# Fitting a nanobody to an acidic site on VapC9

How does a protein grip a surface crowded with negative charge? This site on a VapC9 PIN-like domain-containing protein, from a Thermoproteota archaeon, sets many glutamates beside a hydrophobic patch. Carboxylates are costly to pull out of water without polar partners, while hydrophobic side chains call for a matching shape.

Target sequence: MDELEMSRLLVLDSSVLFAIFEKDVPIDLSSIIDLVHPKRLVILSPCVEEIEGKMESGSLRERSIARSIIATIRKLGIDEEECELEVCDEAIISYCRGKRNVVVATLDNELKNRLLKEGIAVIYLRASKKPVLEEPQV

Starting nanobody: EVQLVESGGGLVQAGGSLRLSCAASGSNISLHRMRWYRQAPGKQRELVASISLSGLTYYVDSVKGRFTISRDNAENTLYLQMNSLKPEDTAVYYCWDRRVSGGSPDYWGQGTQVTVSS

Predicted structure:
């Protein structure tokens, strides 16, 4: 029953970043990182574009939050991966398909369910506001 | 009408450098992501580098550390600085622009030939 720990990529959905920086949840990014101990943090280009869209057209608060997220991406060296798909959720599924070493952090229940069906591990928040890592069944 | 004009290509020996330019008109390059692609004879177009609205950059692994994407918003011009060129970098290089506000077509430049001799 020995399992080797896999070095994992943590793929960040924009929804979880907005929730953390808006203070809608009582967690920070380090809580998510500590569940996985990933070798790299990754954000996909369409998800960056969602954040940048809020910098252009959001309320003053939303613009400030989006700016803080972008600054954190730079500061932590979160790797941007290019995807030609234009929708963040579709890009995440496409990027992760067929990879065994990825975990996606998201608050979007529909994306979570699609990822689990594709055999991809997910971090999400339970009702208790605690981050949970869910491995796909089987 | 959006127009993209690539320049700066040419013949260079391996290990050399080139700086590609993409002058844009009819589109403000500061408002959306810009990309460089390349296409070698008989191969599919491949992404080389991109720069986001906020200046986040991406590079394909084969060019990391050798190529630098940048832009000058005042001149509405995208650049690709290519150092330590290899024969494998031989291709036609294209810049890519997508108009802001959905429903607009993607735009390609005419391309500029880069040939790296050994």
């Amino acid at each position: 029953m020995d399992e080797l720990e896999m070095s994992r990529l943590l793929v960040l959905d924009s929804s979880v970043l907005f929730a953390i920086f808006e203070k809608d949840v009582p967690i920070d990014l380090s809580s998510i990182i500590d569940l996985v101990h990933p070798k790299r943090l990754v954000i996909l280009s369409p998800c960056v574009e969602e954040i940048e869209g809020k910098m252009e057209s959001g309320s003053l608060r939303e613009r400030s939050i989006a700016r803080s997220i972008i600054a954190t991406i730079r500061k932590l060296g979160i790797d941007e991966e290019e995807c030609e798909l234009e929708v963040c959720d579709e890009a995440i599924i496409s990027y992760c398909r067929g990879k065994r070493n990825v975990v996606v952090a998201t608050l979007d229940n529909e994306l979570k369910n699609r990822l689990l069906k594709e055999g991809i591990a997910v971090i999400y928040l339970r009702a208790s506001k605690k981050p949970v890592l869910e491995e796909p069944q089987v | 009408e959006v127009q993209l004009v690539e320049s700066g290509g040419g013949l260079v020996q391996a290990g050399g450098s080139l700086r590609l330019s993409c002058a844009a008109s009819g589109s403000n390059i500061s408002l959306h992501r810009m990309r460089w692609y390349r296409q070698a004879p008989g191969k599919q177009r491949e992404l080389v580098a991109s720069i986001s609205l906020s200046g986040l950059t991406y590079y394909v692994d084969s060019v990391k550390g050798r190529f630098t994407i940048s832009r000058d918003n005042a001149e509405n011009t995208l650049y690709l600085q290519m150092n330590s060129l290899k024969p494998e970098d031989t291709a036609v290089y294209y810049c890519w622009d997508r108009r802001v506000s959905g429903g607009s077509p993607d735009y390609w430049g005419q391309g500029t030939q880069v040939t790296v001799s050994s």

All structures and binding outcomes here are computed, and none is measured. Numbering is sequential along each chain and follows no antibody scheme. Every mutation is in the nanobody, and each design is built from and compared with the baseline, the best design so far.

## 1. Leu31→Ile

What happens to affinity when Leu31→Ile is introduced into CDR1?

Prediction: Affinity holds about steady, and the baseline stays.

Leu31 has no steady target contact, and isoleucine only grazes the target's Glu56. Exchanging similar side chains at the interface's edge appears to matter little.

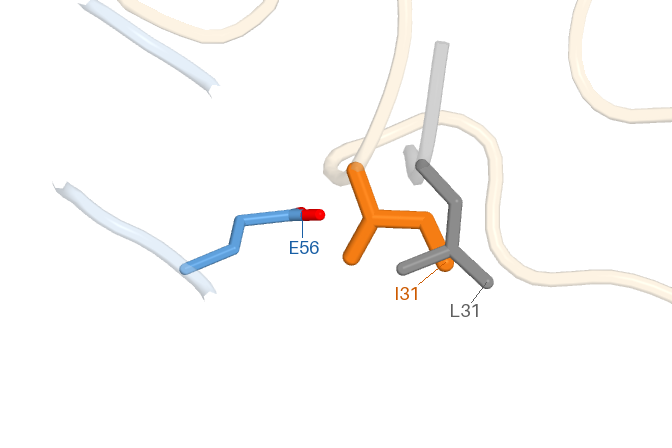
Leu31→Ile near target Glu56, with the old side chain gray, the new one orange and target residues blue. These views use one predicted model apiece and draw its polar contacts as dashes; the text follows the consensus of the predictions, so the two can differ.

## 2. Leu56→Gly

Weaker or stronger: the binder with Leu56→Gly in CDR2?

Prediction: Much weaker. Leucine is retained.

Leu56 rests against the target's Val48, Ile73 and Arg74. With glycine, no reliable binding arrangement emerges, plausibly because no side chain remains to cover this largely hydrophobic patch.

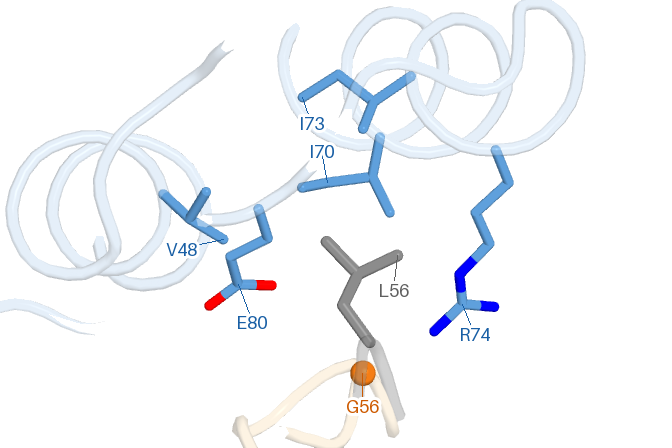
Leu56→Gly with target Val48, Ile70, Ile73 and Arg74.

## 3. Ser54→Ala and Val100→Ile

What's the verdict on Ser54→Ala in CDR2 with Val100→Ile in CDR3?

Prediction: Unfavourable, with weaker binding. The pair is dropped.

Alanine keeps the backbone hydrogen bonds to the target's Glu52 and Arg74 and the packing against Glu52. It trades serine's side-chain hydrogen bond to Glu52 for contact with the target's Ile70. Neither residue at position 100 makes steady contact, and the two mutations' effects cannot be separated.

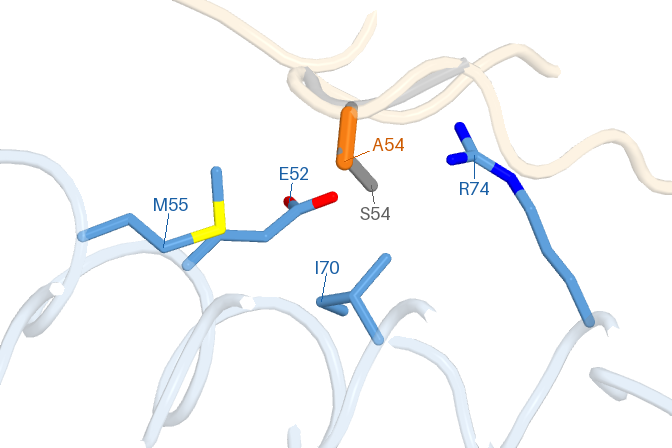
Ser54→Ala with target Glu52, Met55, Ile70 and Arg74.

## 4. Ser54→Ala and Gly102→Pro

How does Ser54→Ala, together with Gly102→Pro in CDR3, affect recognition of the target?

Prediction: Recognition improves, and both mutations enter the baseline.

Ala54 again trades a hydrogen bond for contact with the target's Ile70, while position 102 makes no steady contact before or after. Binder Arg99 gains a salt bridge to target Glu86, and binder Leu53 stops packing against target Glu52. Proline may stiffen CDR3 helpfully, though it is not tested alone.

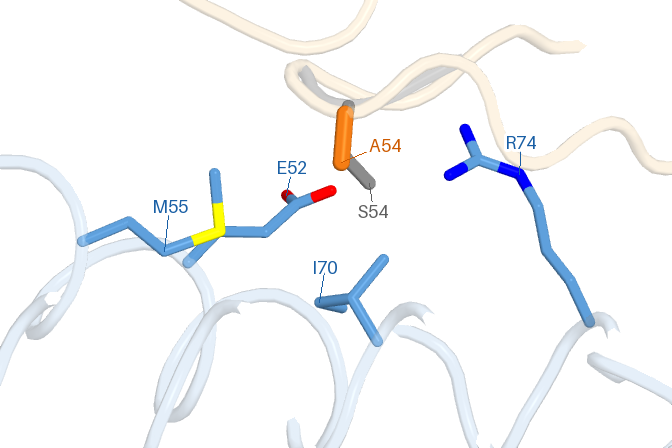
Ser54→Ala beside target Glu52, Met55, Ile70 and Arg74.

## 5. Ala54→Tyr and Leu56→Asp

What happens to affinity when Ala54→Tyr and Leu56→Asp are introduced into CDR2?

Prediction: Affinity falls sharply. Neither is kept.

Ala54 and Leu56 together cover the target's Val48, Ile70 and Ile73, and the new design cannot be placed with confidence. Tyrosine may crowd this patch, while aspartate brings negative charge to an oily spot on an acidic surface. Either could be responsible.

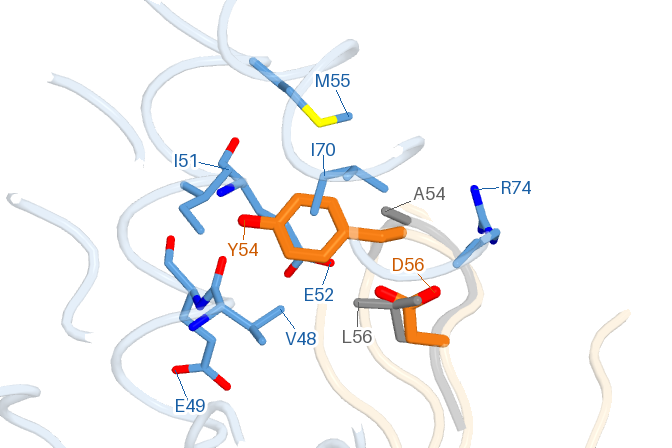
Ala54→Tyr and Leu56→Asp laid onto the earlier design's pose, with target Val48, Glu52, Ile70 and Arg74.

## 6. Leu31→Gly

Weaker or stronger: the binder with Leu31→Gly in CDR1?

Prediction: Stronger. Gly31 joins the baseline.

Neither residue touches the target steadily, but binder Leu53 regains its packing against target Glu52. Since isoleucine here changes little, removing the side chain altogether may be what lets the neighbouring CDR2 settle.

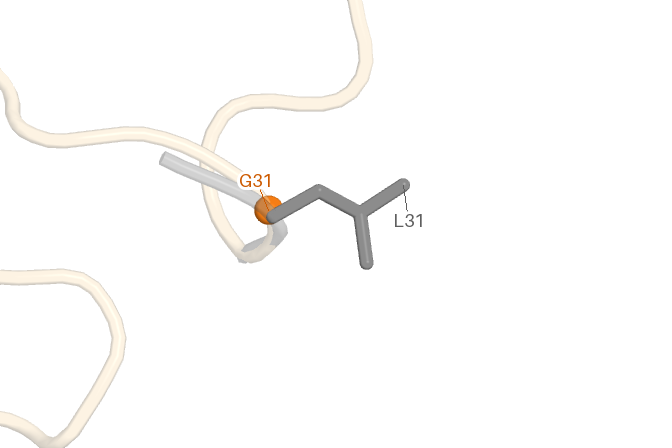
Leu31→Gly, with no target residue close enough to draw.

## 7. Leu56→Phe

What's the verdict on Leu56→Phe in CDR2?

Prediction: Unfavourable, with far weaker binding. Leu56 stays.

Phenylalanine keeps leucine's contacts with the target's Val48, Ile73 and Arg74 and adds Ile70, yet binder Ser50 loses its packing against target Glu82. The larger ring may nudge the rest of CDR2 out of place. Taken with the glycine result, this suggests that the patch selects for size and shape.

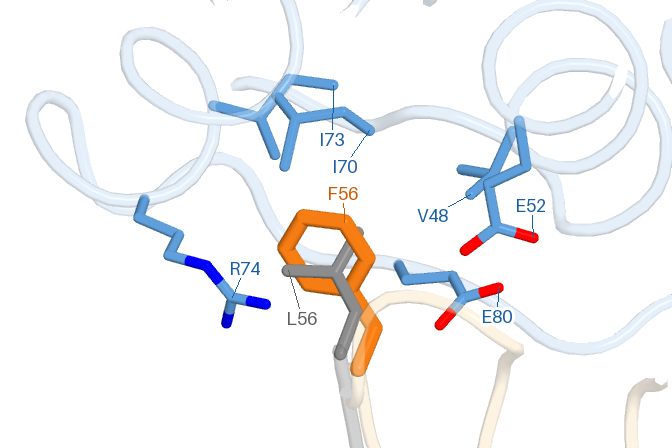
Leu56→Phe with target Val48, Ile70, Ile73 and Arg74.

## 8. Val100→Ile

How does Val100→Ile alone affect recognition of the target?

Prediction: Recognition looks essentially the same, so the baseline keeps valine.

Neither side chain at this CDR3 position makes steady target contact, leaving the extra carbon with no evident job.

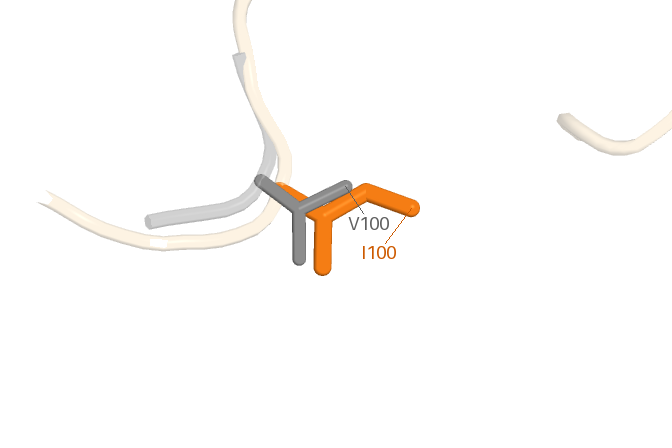
Val100→Ile, with no target residue near enough to show.

## 9. Ala54→Tyr and Arg98→Glu

What happens to affinity with Ala54→Tyr in CDR2 and Arg98→Glu in CDR3?

Prediction: Affinity falls steeply, and both are discarded.

Arg98 forms salt bridges with the target's Glu49 and Glu86, which would be expected to repel a glutamate. Tyrosine may also overfill alanine's space beside the target's Glu52 and Ile70. No dependable complex is modelled, and neither mutation can be singled out.

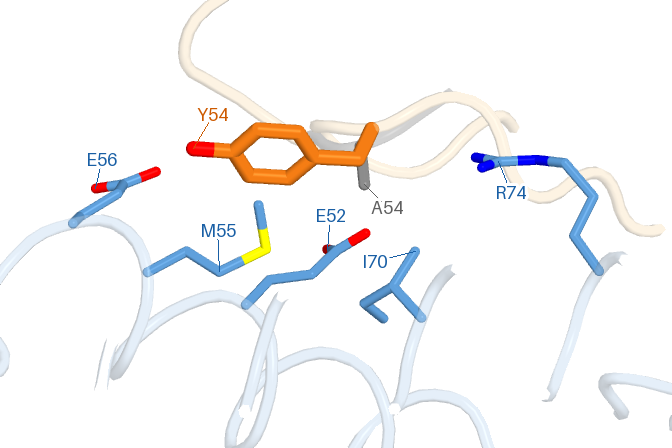
Ala54→Tyr with target Glu52, Met55, Ile70 and Arg74.

## 10. Met34→Leu, Gly55→Ala and Val100→Ile

Weaker or stronger: the binder with Met34→Leu in CDR1, Gly55→Ala in CDR2 and Val100→Ile in CDR3?

Prediction: Stronger. All three are carried forward.

Position 34 still makes no steady contact, and position 55 still just brushes the target's Arg74. Ile100, unlike the valine it replaces, lies against the target's Glu49 and Glu52. The backbone of binder Gly103 gains a hydrogen bond to target Glu86, while binder Arg33 loses packing against target Glu82.

Val100→Ile alone is neutral on this same baseline, so the gain appears to need at least one companion mutation, perhaps to reposition the loops.

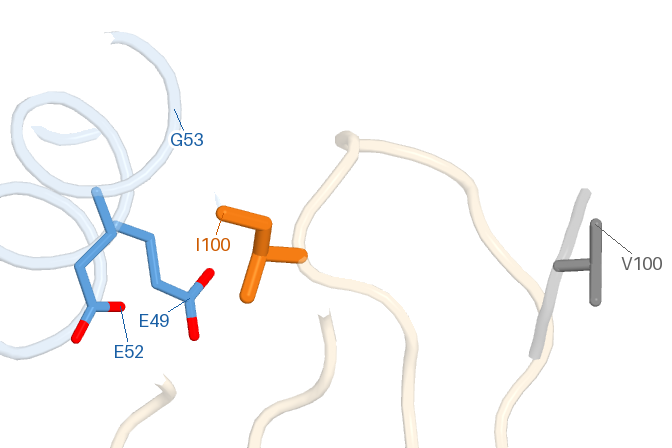
Val100→Ile with target Glu49, Glu52 and Gly53, the old binder laid onto the new pose.

## 11. Leu56→Gly

What's the verdict on Leu56→Gly in the updated baseline?

Prediction: Unfavourable, with much weaker binding. The baseline stands.

Leu56 here covers the target's Val48 and Ile73, and glycine again leaves no convincing bound arrangement. The added CDR3 contacts apparently cannot replace this hydrophobic anchor.

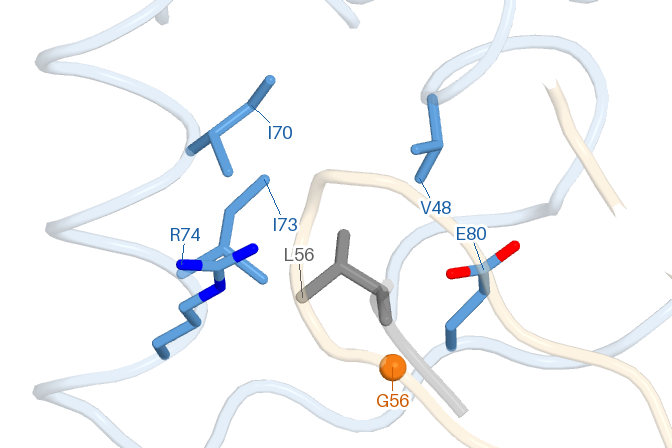
Leu56→Gly beside target Val48, Ile70, Ile73 and Arg74.

## 12. Asn28→Asp, Leu53→Val and Ser101→Thr

How do Asn28→Asp in CDR1, Leu53→Val in CDR2 and Ser101→Thr in CDR3 affect recognition?

Prediction: Recognition suffers greatly, and none is kept.

Positions 28 and 101 have no steady contact either way. The shorter valine keeps leucine's backbone hydrogen bond and packing with target Glu52 but no longer reaches Glu56. Binder Ile100 also loses target Glu49 and Glu52, and binder Gly103 loses its bond to target Glu86. The disturbance thus extends to CDR3, though its source is unresolved.

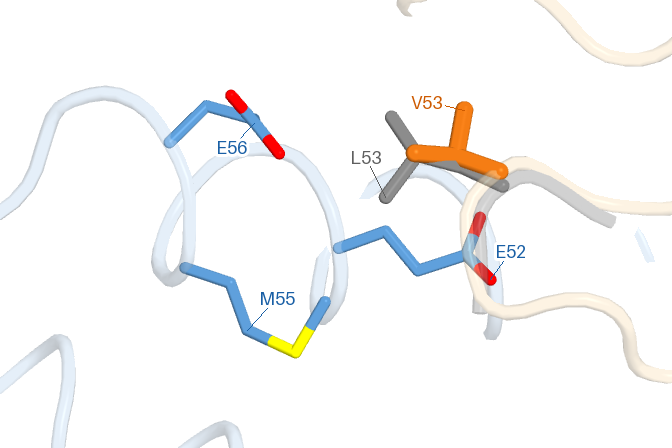
Leu53→Val with target Glu52, Met55 and Glu56.

## 13. Arg99→Lys

What happens to affinity when Arg99→Lys is introduced into CDR3?

Prediction: Affinity is about unchanged. Arginine stays.

In this baseline Arg99 no longer holds its salt bridge to target Glu86, and lysine finds no steady partner either. Both are positive, so any long-range attraction to the acidic surface probably persists.

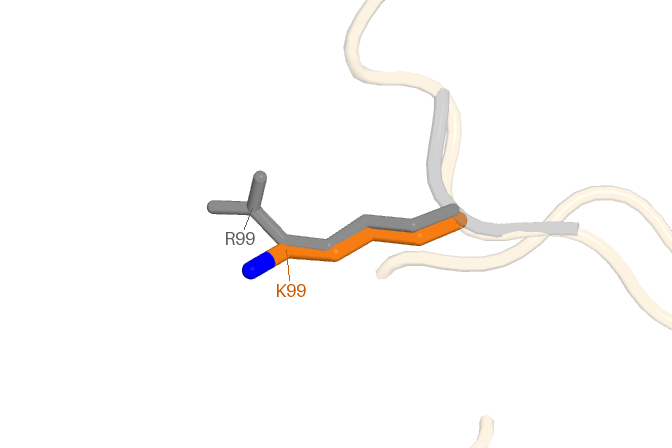
Arg99→Lys, with no target residue close enough to draw.

## 14. Gly31→Leu and Ser50→Leu

Weaker or stronger: the binder with Gly31→Leu in CDR1 and Ser50→Leu in CDR2?

Prediction: Far weaker. Both are set aside.

Gly31 now skims the target's Glu56, while Ser50 nestles against the target's Glu82 and hydrogen-bonds to it. The mutant has no reliable placement. Leucine at 50 cannot make that side-chain bond and may crowd the carboxylate, but leucine at 31 also undoes an earlier gain, so both may contribute.

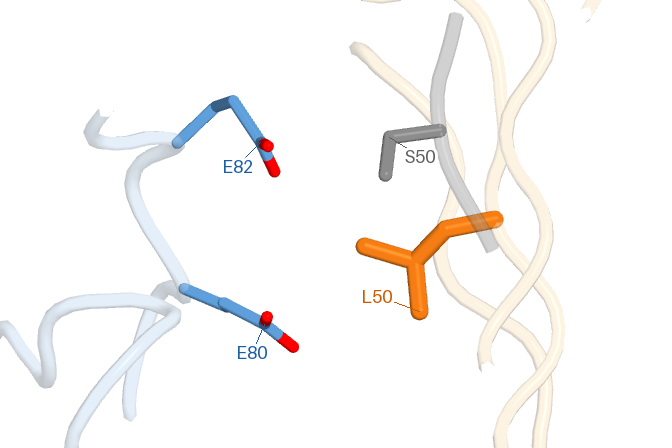
Ser50→Leu with target Glu80 and Glu82.

## 15. Gly31→Gln, Arg33→Lys and Leu53→Ser

What's the verdict on Gly31→Gln and Arg33→Lys in CDR1, with Leu53→Ser in CDR2?

Prediction: Unfavourable, with binding greatly weakened. The baseline is unchanged.

Gln31 gains packing and a hydrogen bond with target Glu56. Lys33 preserves the salt bridges to target Glu49, Glu80 and Glu82 but loses arginine's packing against Ser45 and Glu49. Ser53 adds a hydrogen bond to target Glu52 while giving up leucine's packing against Glu52 and Glu56. Binder Leu56 regains contact with target Arg74.

Exposed hydrogen bonds compete with water, so the new ones may not repay the lost packing.

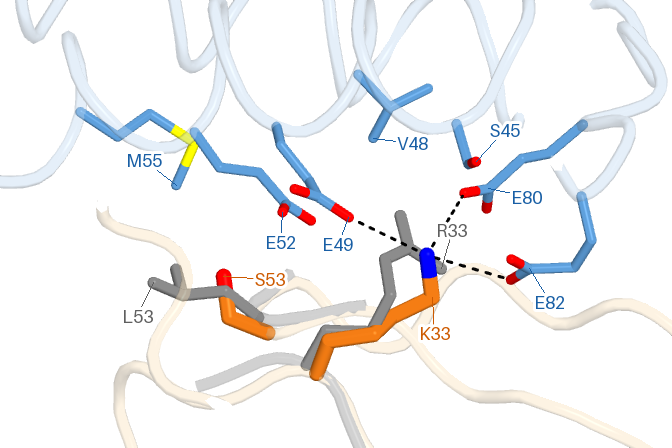
Arg33→Lys and Leu53→Ser with target Ser45, Glu49, Glu52, Glu80 and Glu82.

## 16. Leu53→Trp and Tyr58→Met

How do Leu53→Trp and Tyr58→Met, both in CDR2, affect recognition?

Prediction: Recognition suffers badly, and neither is adopted.

Leu53 lies along the target's Glu52 and Glu56, and Tyr58 along the target's Glu81 and Glu82. Tryptophan may be too bulky, and methionine lacks tyrosine's flat face, but with no trustworthy structure for the mutant, contacts cannot settle the cause.

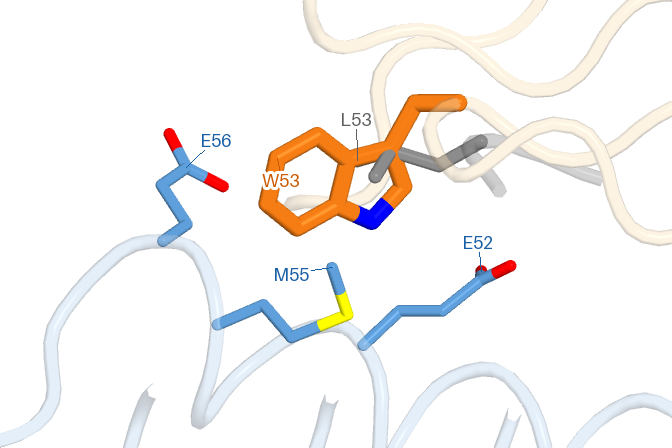
Leu53→Trp with target Glu52, Met55 and Glu56.

## What does this target want from a binder?

Design 10 is the best overall, with a confidently modelled interface and far better predicted binding than the start. It carries Leu31→Gly, Met34→Leu, Ser54→Ala, Gly55→Ala, Val100→Ile and Gly102→Pro.

Final nanobody: EVQLVESGGGLVQAGGSLRLSCAASGSNISGHRLRWYRQAPGKQRELVASISLAALTYYVDSVKGRFTISRDNAENTLYLQMNSLKPEDTAVYYCWDRRISPGSPDYWGQGTQVTVSS

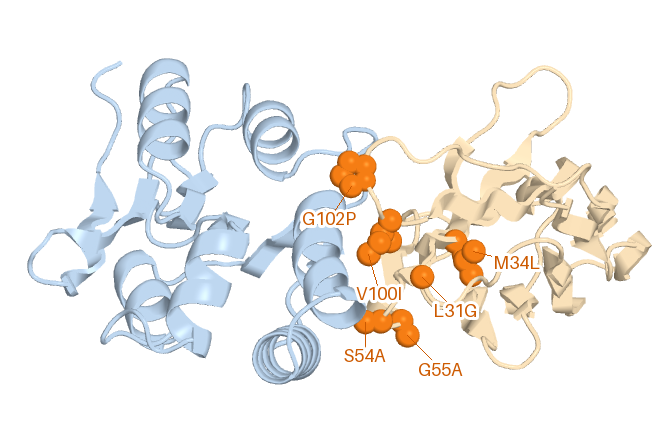
The final complex, with the target pale blue, the binder pale orange and side chains that differ from the start as orange spheres.

The predictions favour positive and small polar side chains facing the glutamates. Binder Arg33, Arg35 and Arg98 between them pair with target Glu49, Glu80 and Glu82, while binder Ser50 and Ser52 hydrogen-bond to target Glu82 and Glu52, respectively.

They also favour closely fitted packing. The clearest case is binder Leu56 on target Val48 and Ile73, where both glycine and phenylalanine fare far worse. The binder's Leu47, Leu53, Tyr58 and Ile100 lie against target glutamates, and its small Ala54 meets target Ile70. Residues with little direct contact matter too, as binder Gly31 shows.

On the less certain evidence of combined mutations, the predictions favour avoiding acidic residues at binder positions 56 and 98, bulky ones at 50 and 54, and replacements for Leu53. Extra contacts alone do not ensure better predicted binding when existing packing is lost.